Designing a minibinder against an actinomycete anti-sigma factor antagonist

Target, an anti-sigma factor antagonist from Actinomycetes: MSPLPIGSGTLREVDVPHDADPGDSAGPAAVPHCAVAESQLGDVRVLTVAGTVDVLTAPQLKAAIAAAAGSSPTAIVVDLTAVEFLASTGMGVLVEAHGQLAPAVRLVVVADGPATSRPLKLVGIANIIDLFSTLDEAVADITG

Starting binder: RSRSERIAEKFNKAMELLVEYKESGDEEVLEEYGEAMRELYEESGGNSREAIEIAAEFVEAVLQ

All structures and outcomes here are computed predictions, and none has been tested by experiment.

1. Problem: Tyr21, in the binder's first helix, makes no steady contact with the target. What is the expected effect of Tyr21Trp on binding? Solution: It is expected to enhance binding, and this variant becomes the running best. Trp21 grazes the target's Arg118 and Leu122. The larger ring probably reaches surface that tyrosine misses, though the contact is light.

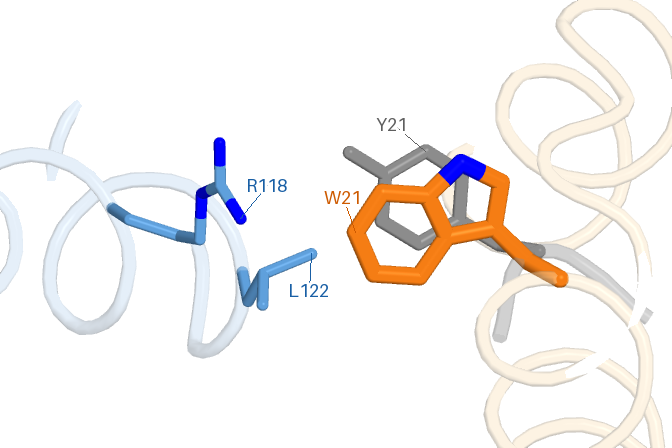
Tyr21Trp beside target Arg118 and Leu122, with the old side chain in gray, the new one in orange and target residues in blue. Throughout, dashed lines are the polar contacts of just the one model drawn; the discussion ignores those that don't recur across predictions.

2. Problem: Arg49, in the binder's third helix, lies against target Gly92, Val93 and Glu96, forming a salt bridge with Glu96 but sitting near the like-charged Lys62. What does Arg49Ile do to affinity? Solution: It raises predicted affinity greatly, and the mutation is carried forward. Ile49 packs against target Val95 and Glu96, and farther along the helix binder Glu60 gains a hydrogen bond to the backbone of target Ser88. Nonpolar packing and relief from charge repulsion seem to outweigh the lost salt bridge.

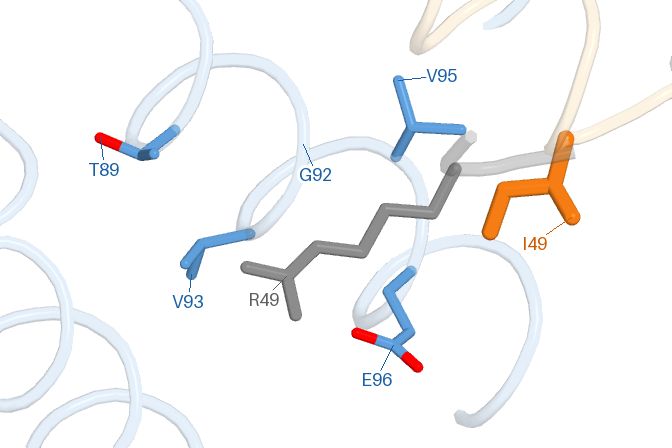
Arg49Ile with target Gly92, Val93, Val95 and Glu96.

3. Problem: Ile52, in the binder's third helix, rests on target Val95, Ile125 and Ile128. Does Ile52Leu make the binder less sticky? Solution: No, it is predicted to be about equally sticky, so Ile52 stays. Leu52 keeps only the Val95 contact, but a nonpolar side chain of the same size apparently serves this greasy patch well enough.

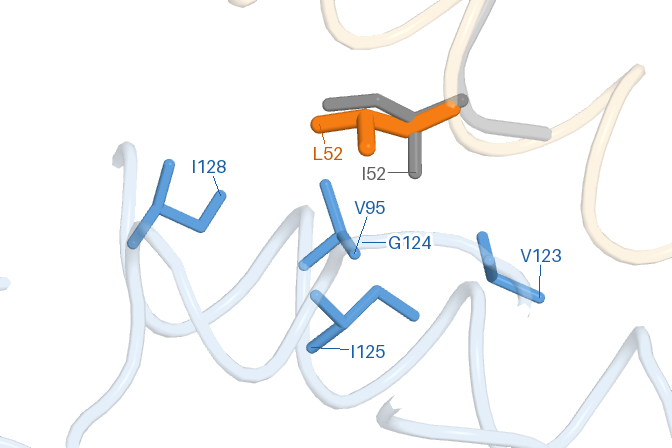
Ile52Leu with target Val95, Ile125 and Ile128.

4. Problem: Glu60, in the binder's third helix, touches target Phe85, Ala87 and Ser88 and hydrogen-bonds to Ser88. Does Glu60Tyr give a better or a worse binder? Solution: Neither; it is predicted to stay comparable, and Glu60 is kept. Tyr60 meets target Phe85, Leu86, Met91 and Pro119 and hydrogen-bonds to the Leu86 backbone, while binder Val59 and Leu63 lose Pro119. The gains and losses plausibly cancel.

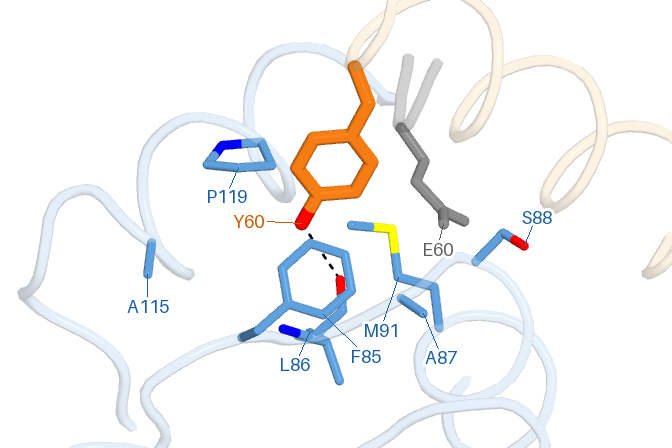
Glu60Tyr with target Phe85, Leu86, Ala87, Ser88, Met91 and Pro119.

5. Problem: Ala56, midway along the binder's third helix, sits against target Ser88, Met91 and Val123. How is Ala56Ile expected to affect binding? Solution: It is expected to diminish binding sharply, and the running best stands. No reliable bound arrangement emerges. The branched side chain probably needs more room than this close approach allows.

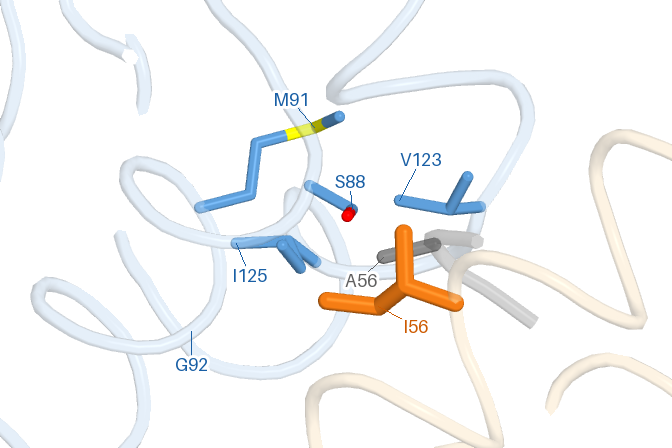
Ala56Ile with target Ser88, Met91 and Val123.

6. Problem: Glu57, in the binder's third helix, only brushes target Ser88. What happens to affinity with Glu57Leu? Solution: Predicted affinity is essentially unchanged, and the mutation is not kept. Leu57 does rest against Ser88, but a small polar residue likely offers leucine little nonpolar surface to bury.

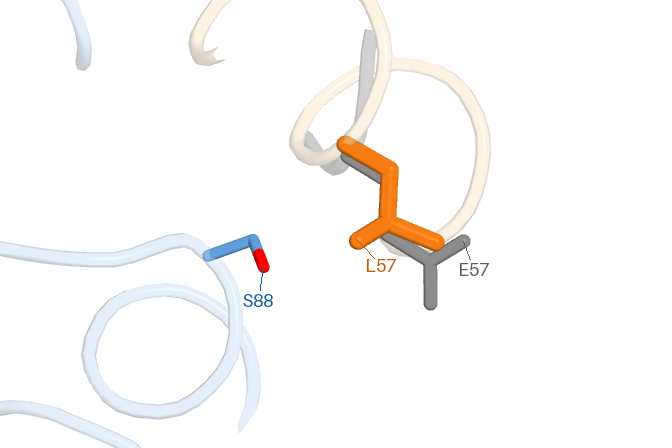
Glu57Leu beside target Ser88.

7. Problem: Ala56Tyr puts an aromatic ring where the binder's methyl group meets target Ser88, Met91 and Val123. Does the binder become less sticky? Solution: Yes, far less sticky in the prediction, so Ala56 stays. The variant cannot be placed on the target with confidence. As with isoleucine, crowding is the likely cause.

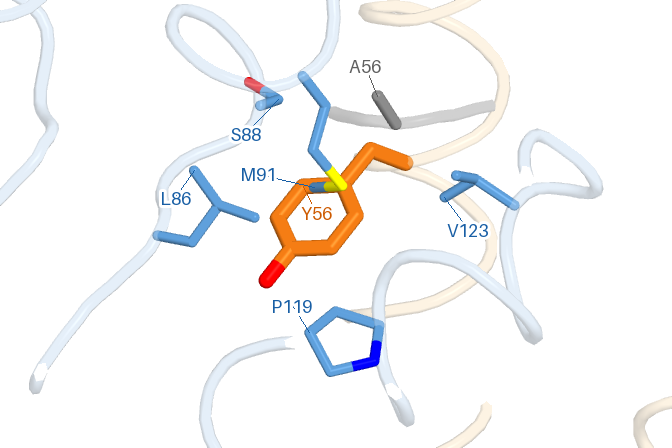
Ala56Tyr with target Ser88, Met91, Pro119 and Val123.

8. Problem: In the binder's third helix, Ala55 grazes target Val123, and Ala56 touches Ser88, Met91 and Val123. Do Ala55Leu and Ala56Asn together make a better or a worse binder? Solution: A much worse binder is predicted, and both are dropped. Leu55 packs against Val123 and Asn56 keeps alanine's partners, but the binder shifts, taking its Leu18 and Tyr33 off target Leu122. Extra bulk may force the move, though the blame cannot be divided between the mutations.

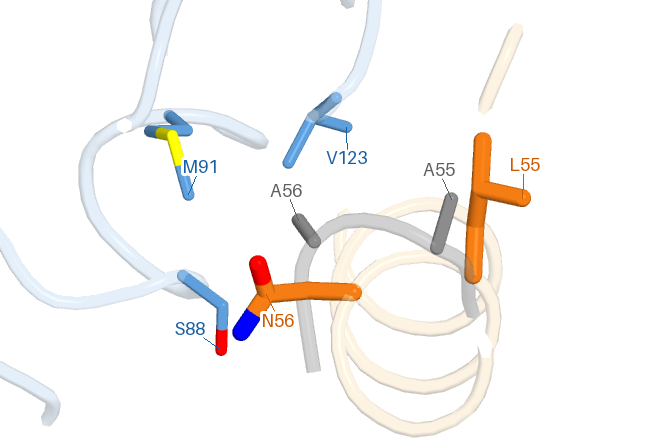
Ala56Asn and Ala55Leu with target Ser88, Met91 and Val123.

9. Problem: Ala56Ser adds just a hydroxyl to the binder side chain facing target Ser88, Met91 and Val123. What effect on binding is expected? Solution: Binding is expected to diminish greatly, and the running best is unchanged. No dependable complex is found. Since serine is small, size alone seems an incomplete explanation at position 56. A hydroxyl may be costly to bury beside methionine and valine, and serine also favors a helix less than alanine does.

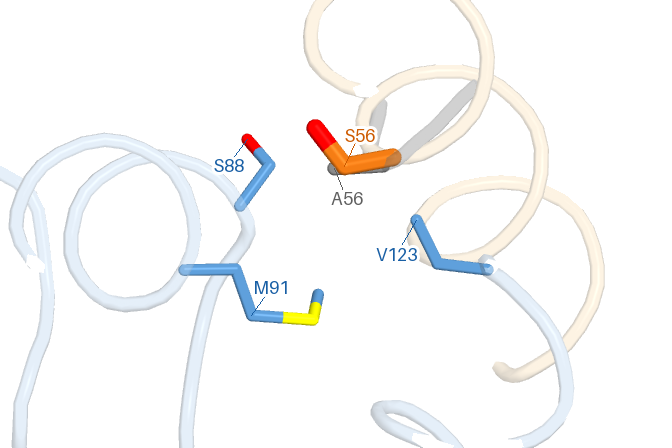
Ala56Ser with target Ser88, Met91 and Val123.

10. Problem: In the binder's third helix, Ile49 touches target Val95 and Glu96, while Val59 touches Pro119, Leu122 and Val123. What do Ile49Ser and Val59Ala together do to affinity? Solution: They lower predicted affinity steeply, and neither is kept. The binder's placement becomes uncertain. Both mutations remove nonpolar surface, so either or both could be responsible.

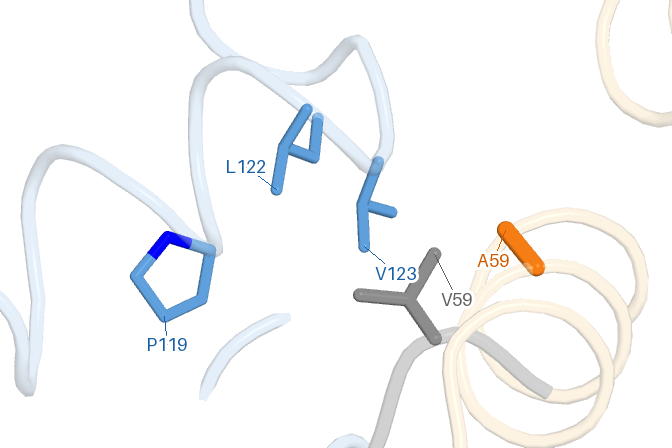
Val59Ala with target Pro119, Leu122 and Val123.

11. Problem: Tyr33, in the binder's second helix, packs against target Leu122 and hydrogen-bonds to its backbone. Binder Val59 touches target Pro119, Leu122 and Val123. With Tyr33Leu and Val59Ile, is the binder less sticky? Solution: Yes, it is predicted to be much less sticky, and the pair is discarded. Leu33 still touches Leu122 but has no hydroxyl for the hydrogen bond, Ile59 loses Pro119, and the binder moves on the target. The missing bond, the added bulk at 59, or both may be the cause.

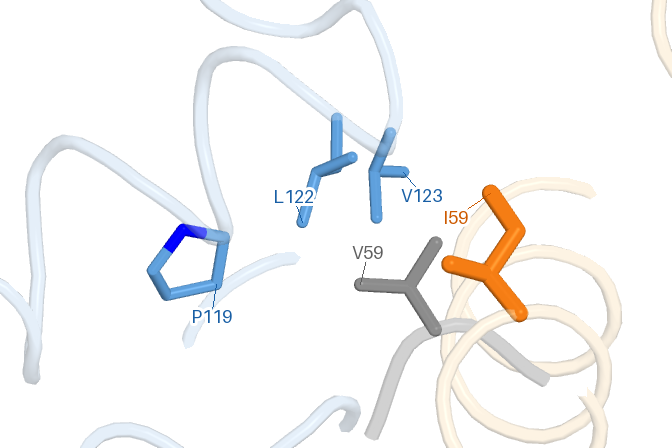
Val59Ile with target Pro119, Leu122 and Val123.

12. Problem: Tyr41, in the binder's second helix, hydrogen-bonds to the backbone of target Val123. Is the Tyr41Ile variant a better or a worse binder? Solution: It is predicted to be far worse, so Tyr41 stays. Ile41 touches target Gly124 but cannot make the hydrogen bond. Backbone carbonyls near the end of a helix often lack a partner, and tyrosine's hydroxyl probably supplies one here, which nonpolar contact cannot replace.

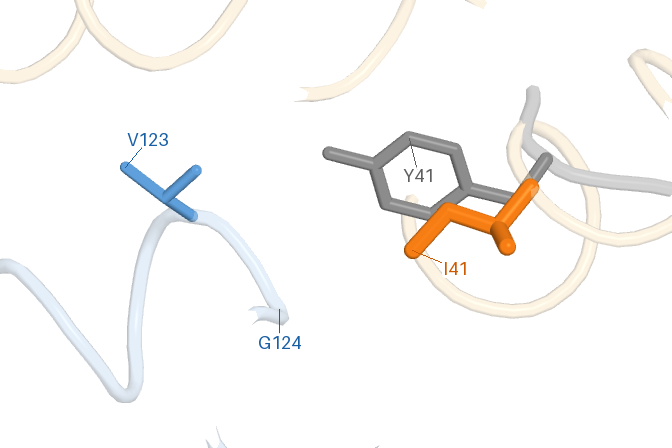
Tyr41Ile with target Val123 and Gly124.

13. Problem: Binder Trp21 lightly touches target Arg118 and Leu122, and binder Val59 rests on Pro119, Leu122 and Val123. What is the expected effect of Trp21Ile with Val59Ile? Solution: They are expected to diminish binding severely, and neither is carried forward. No trustworthy binding mode appears. Val59Ile also features in variant 11, which makes it suspect, but losing the tryptophan ring could matter too.

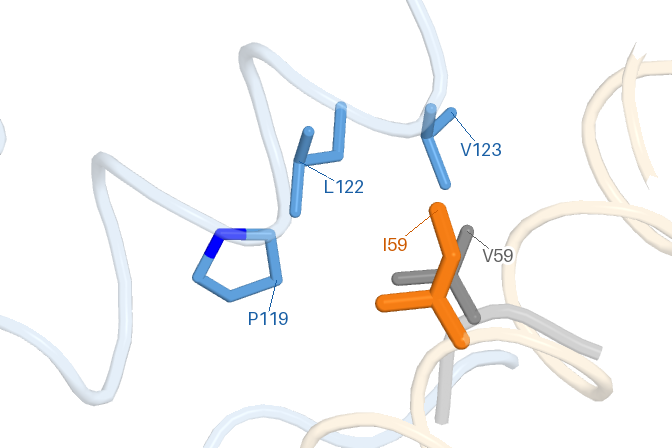
Val59Ile, here paired with Trp21Ile, near target Pro119, Leu122 and Val123.

14. Problem: Leu18, in the binder's first helix, lies against target Leu122. What does Leu18Phe do to affinity? Solution: It lowers predicted affinity greatly, and Leu18 is retained. The variant finds no well-defined place on the target. Binder Tyr33, Val59 and Leu63 also gather around Leu122, so a rigid ring may not fit among them.

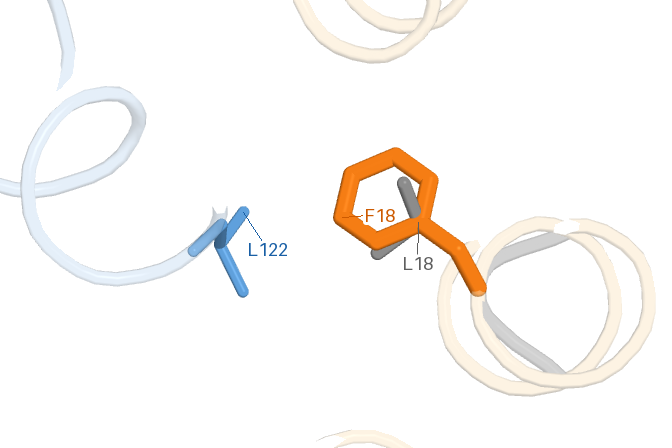
Leu18Phe near target Leu122, with the variant laid onto the earlier design's pose.

15. Problem: Val59Tyr alone changes the binder side chain nestled against target Pro119, Leu122 and Val123. Does the binder become less sticky? Solution: Yes, far less by prediction, and the running best holds. The modelled complex is unreliable. Tyrosine is probably too large for the site. With the paired alanine and isoleucine variants, this suggests a close fit to valine, though only tyrosine is tested by itself.

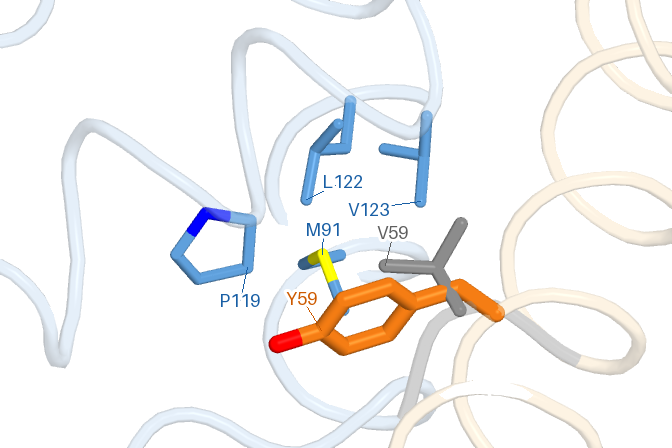
Val59Tyr with target Met91, Pro119, Leu122 and Val123.

16. Problem: Neither Glu42, in the binder's second helix, nor Ala51, in its third, steadily touches the target. Do Glu42Gln and Ala51Val give a better or a worse binder? Solution: A better binder is predicted, and both mutations join the running best. The new residues make no steady target contact either. Binder Trp21 settles against target Arg118 as binder Leu63 leaves it, but that exchange also occurs in variants that do not improve. The contacts do not explain the gain, and neither mutation can be credited alone.

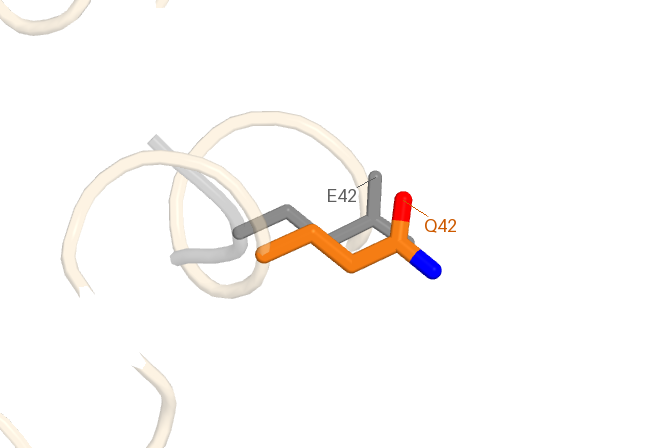
Glu42Gln, with no target residue close enough to be drawn.

17. Problem: Ile52Ala shortens the binder side chain covering target Val95, Ile125 and Ile128. What is its expected effect on binding? Solution: It is expected to diminish binding greatly, so Ile52 stays. No convincing bound structure results. Given that leucine is tolerated, the patch probably needs nonpolar bulk more than one exact shape.

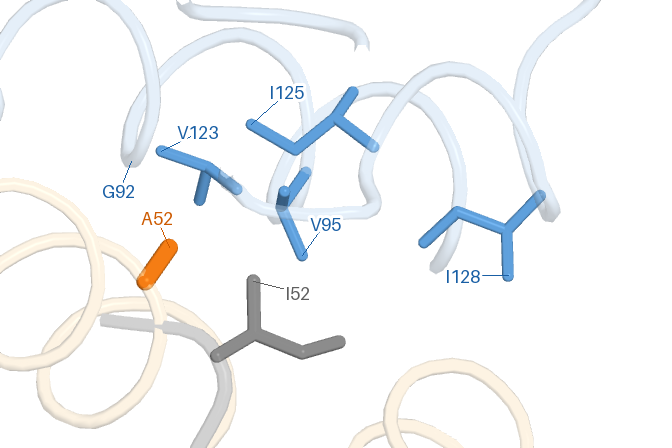
Ile52Ala with target Val95, Ile125 and Ile128.

18. Problem: In the running best, binder Trp21 packs against target Arg118 and Leu122, and binder Glu57 against target Ser88. What do Trp21Tyr and Glu57Asp do to affinity? Solution: They lower predicted affinity markedly, and neither is kept. Asp57 hydrogen-bonds to Ser88, but Tyr21 has no steady target contact. Variant 1 suggests that giving up tryptophan contributes, although aspartate, a poor helix former, may share the cost.

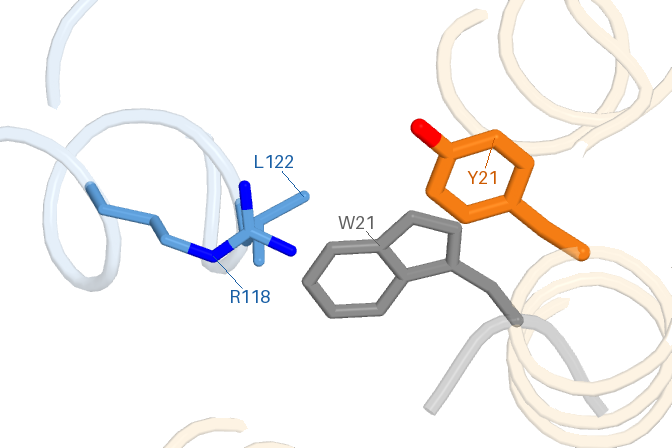
Trp21Tyr with target Arg118 and Leu122.

The best design overall is variant 16, which carries Tyr21Trp, Glu42Gln, Arg49Ile and Ala51Val. It is predicted to bind far better than the starting binder, with a confidently modelled interface.

Final binder: RSRSERIAEKFNKAMELLVEWKESGDEEVLEEYGEAMRELYQESGGNSIEVIEIAAEFVEAVLQ

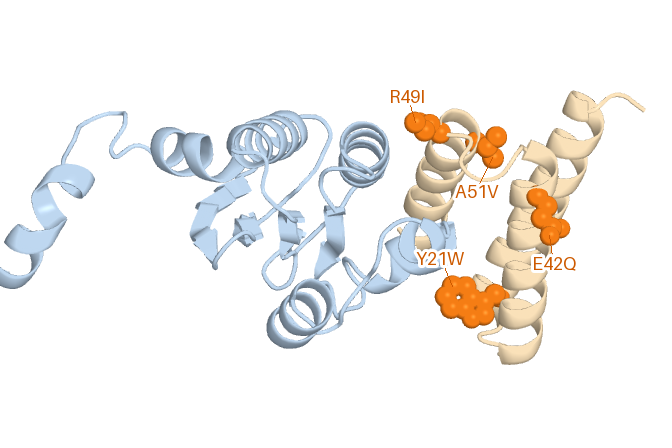
The whole final complex, with the target in pale blue, the binder in pale orange and side chains that differ from the start as orange spheres.

The predictions favor a close nonpolar fit around the target's Pro119, Leu122 and Val123. Binder Leu18, Met37, Val59 and Leu63 supply it, with tryptophan preferred to tyrosine at 21 for reaching target Arg118 and Leu122. They also favor binder tyrosines at 33 and 41, which hydrogen-bond to the backbone of target Leu122 and Val123; only Tyr41 is tested alone.

On the binder's third helix, the predictions favor alanine at 56, facing target Ser88, Met91 and Val123, and isoleucine or leucine at 52, facing the patch around target Val95. Isoleucine is preferred to arginine at 49, although it has no steady target contact in the final model. Positions 57 and 60, near target Ser88, are more forgiving, accepting leucine and tyrosine respectively without gain. Gln42 and Val51 are favored as a pair, for reasons that remain unclear.

The changes that the predictions argue against are larger or polar side chains at binder position 56, aromatic rings at 18 or 59, trimming 52 to alanine, and trading the hydrogen bond at 41 for nonpolar contact.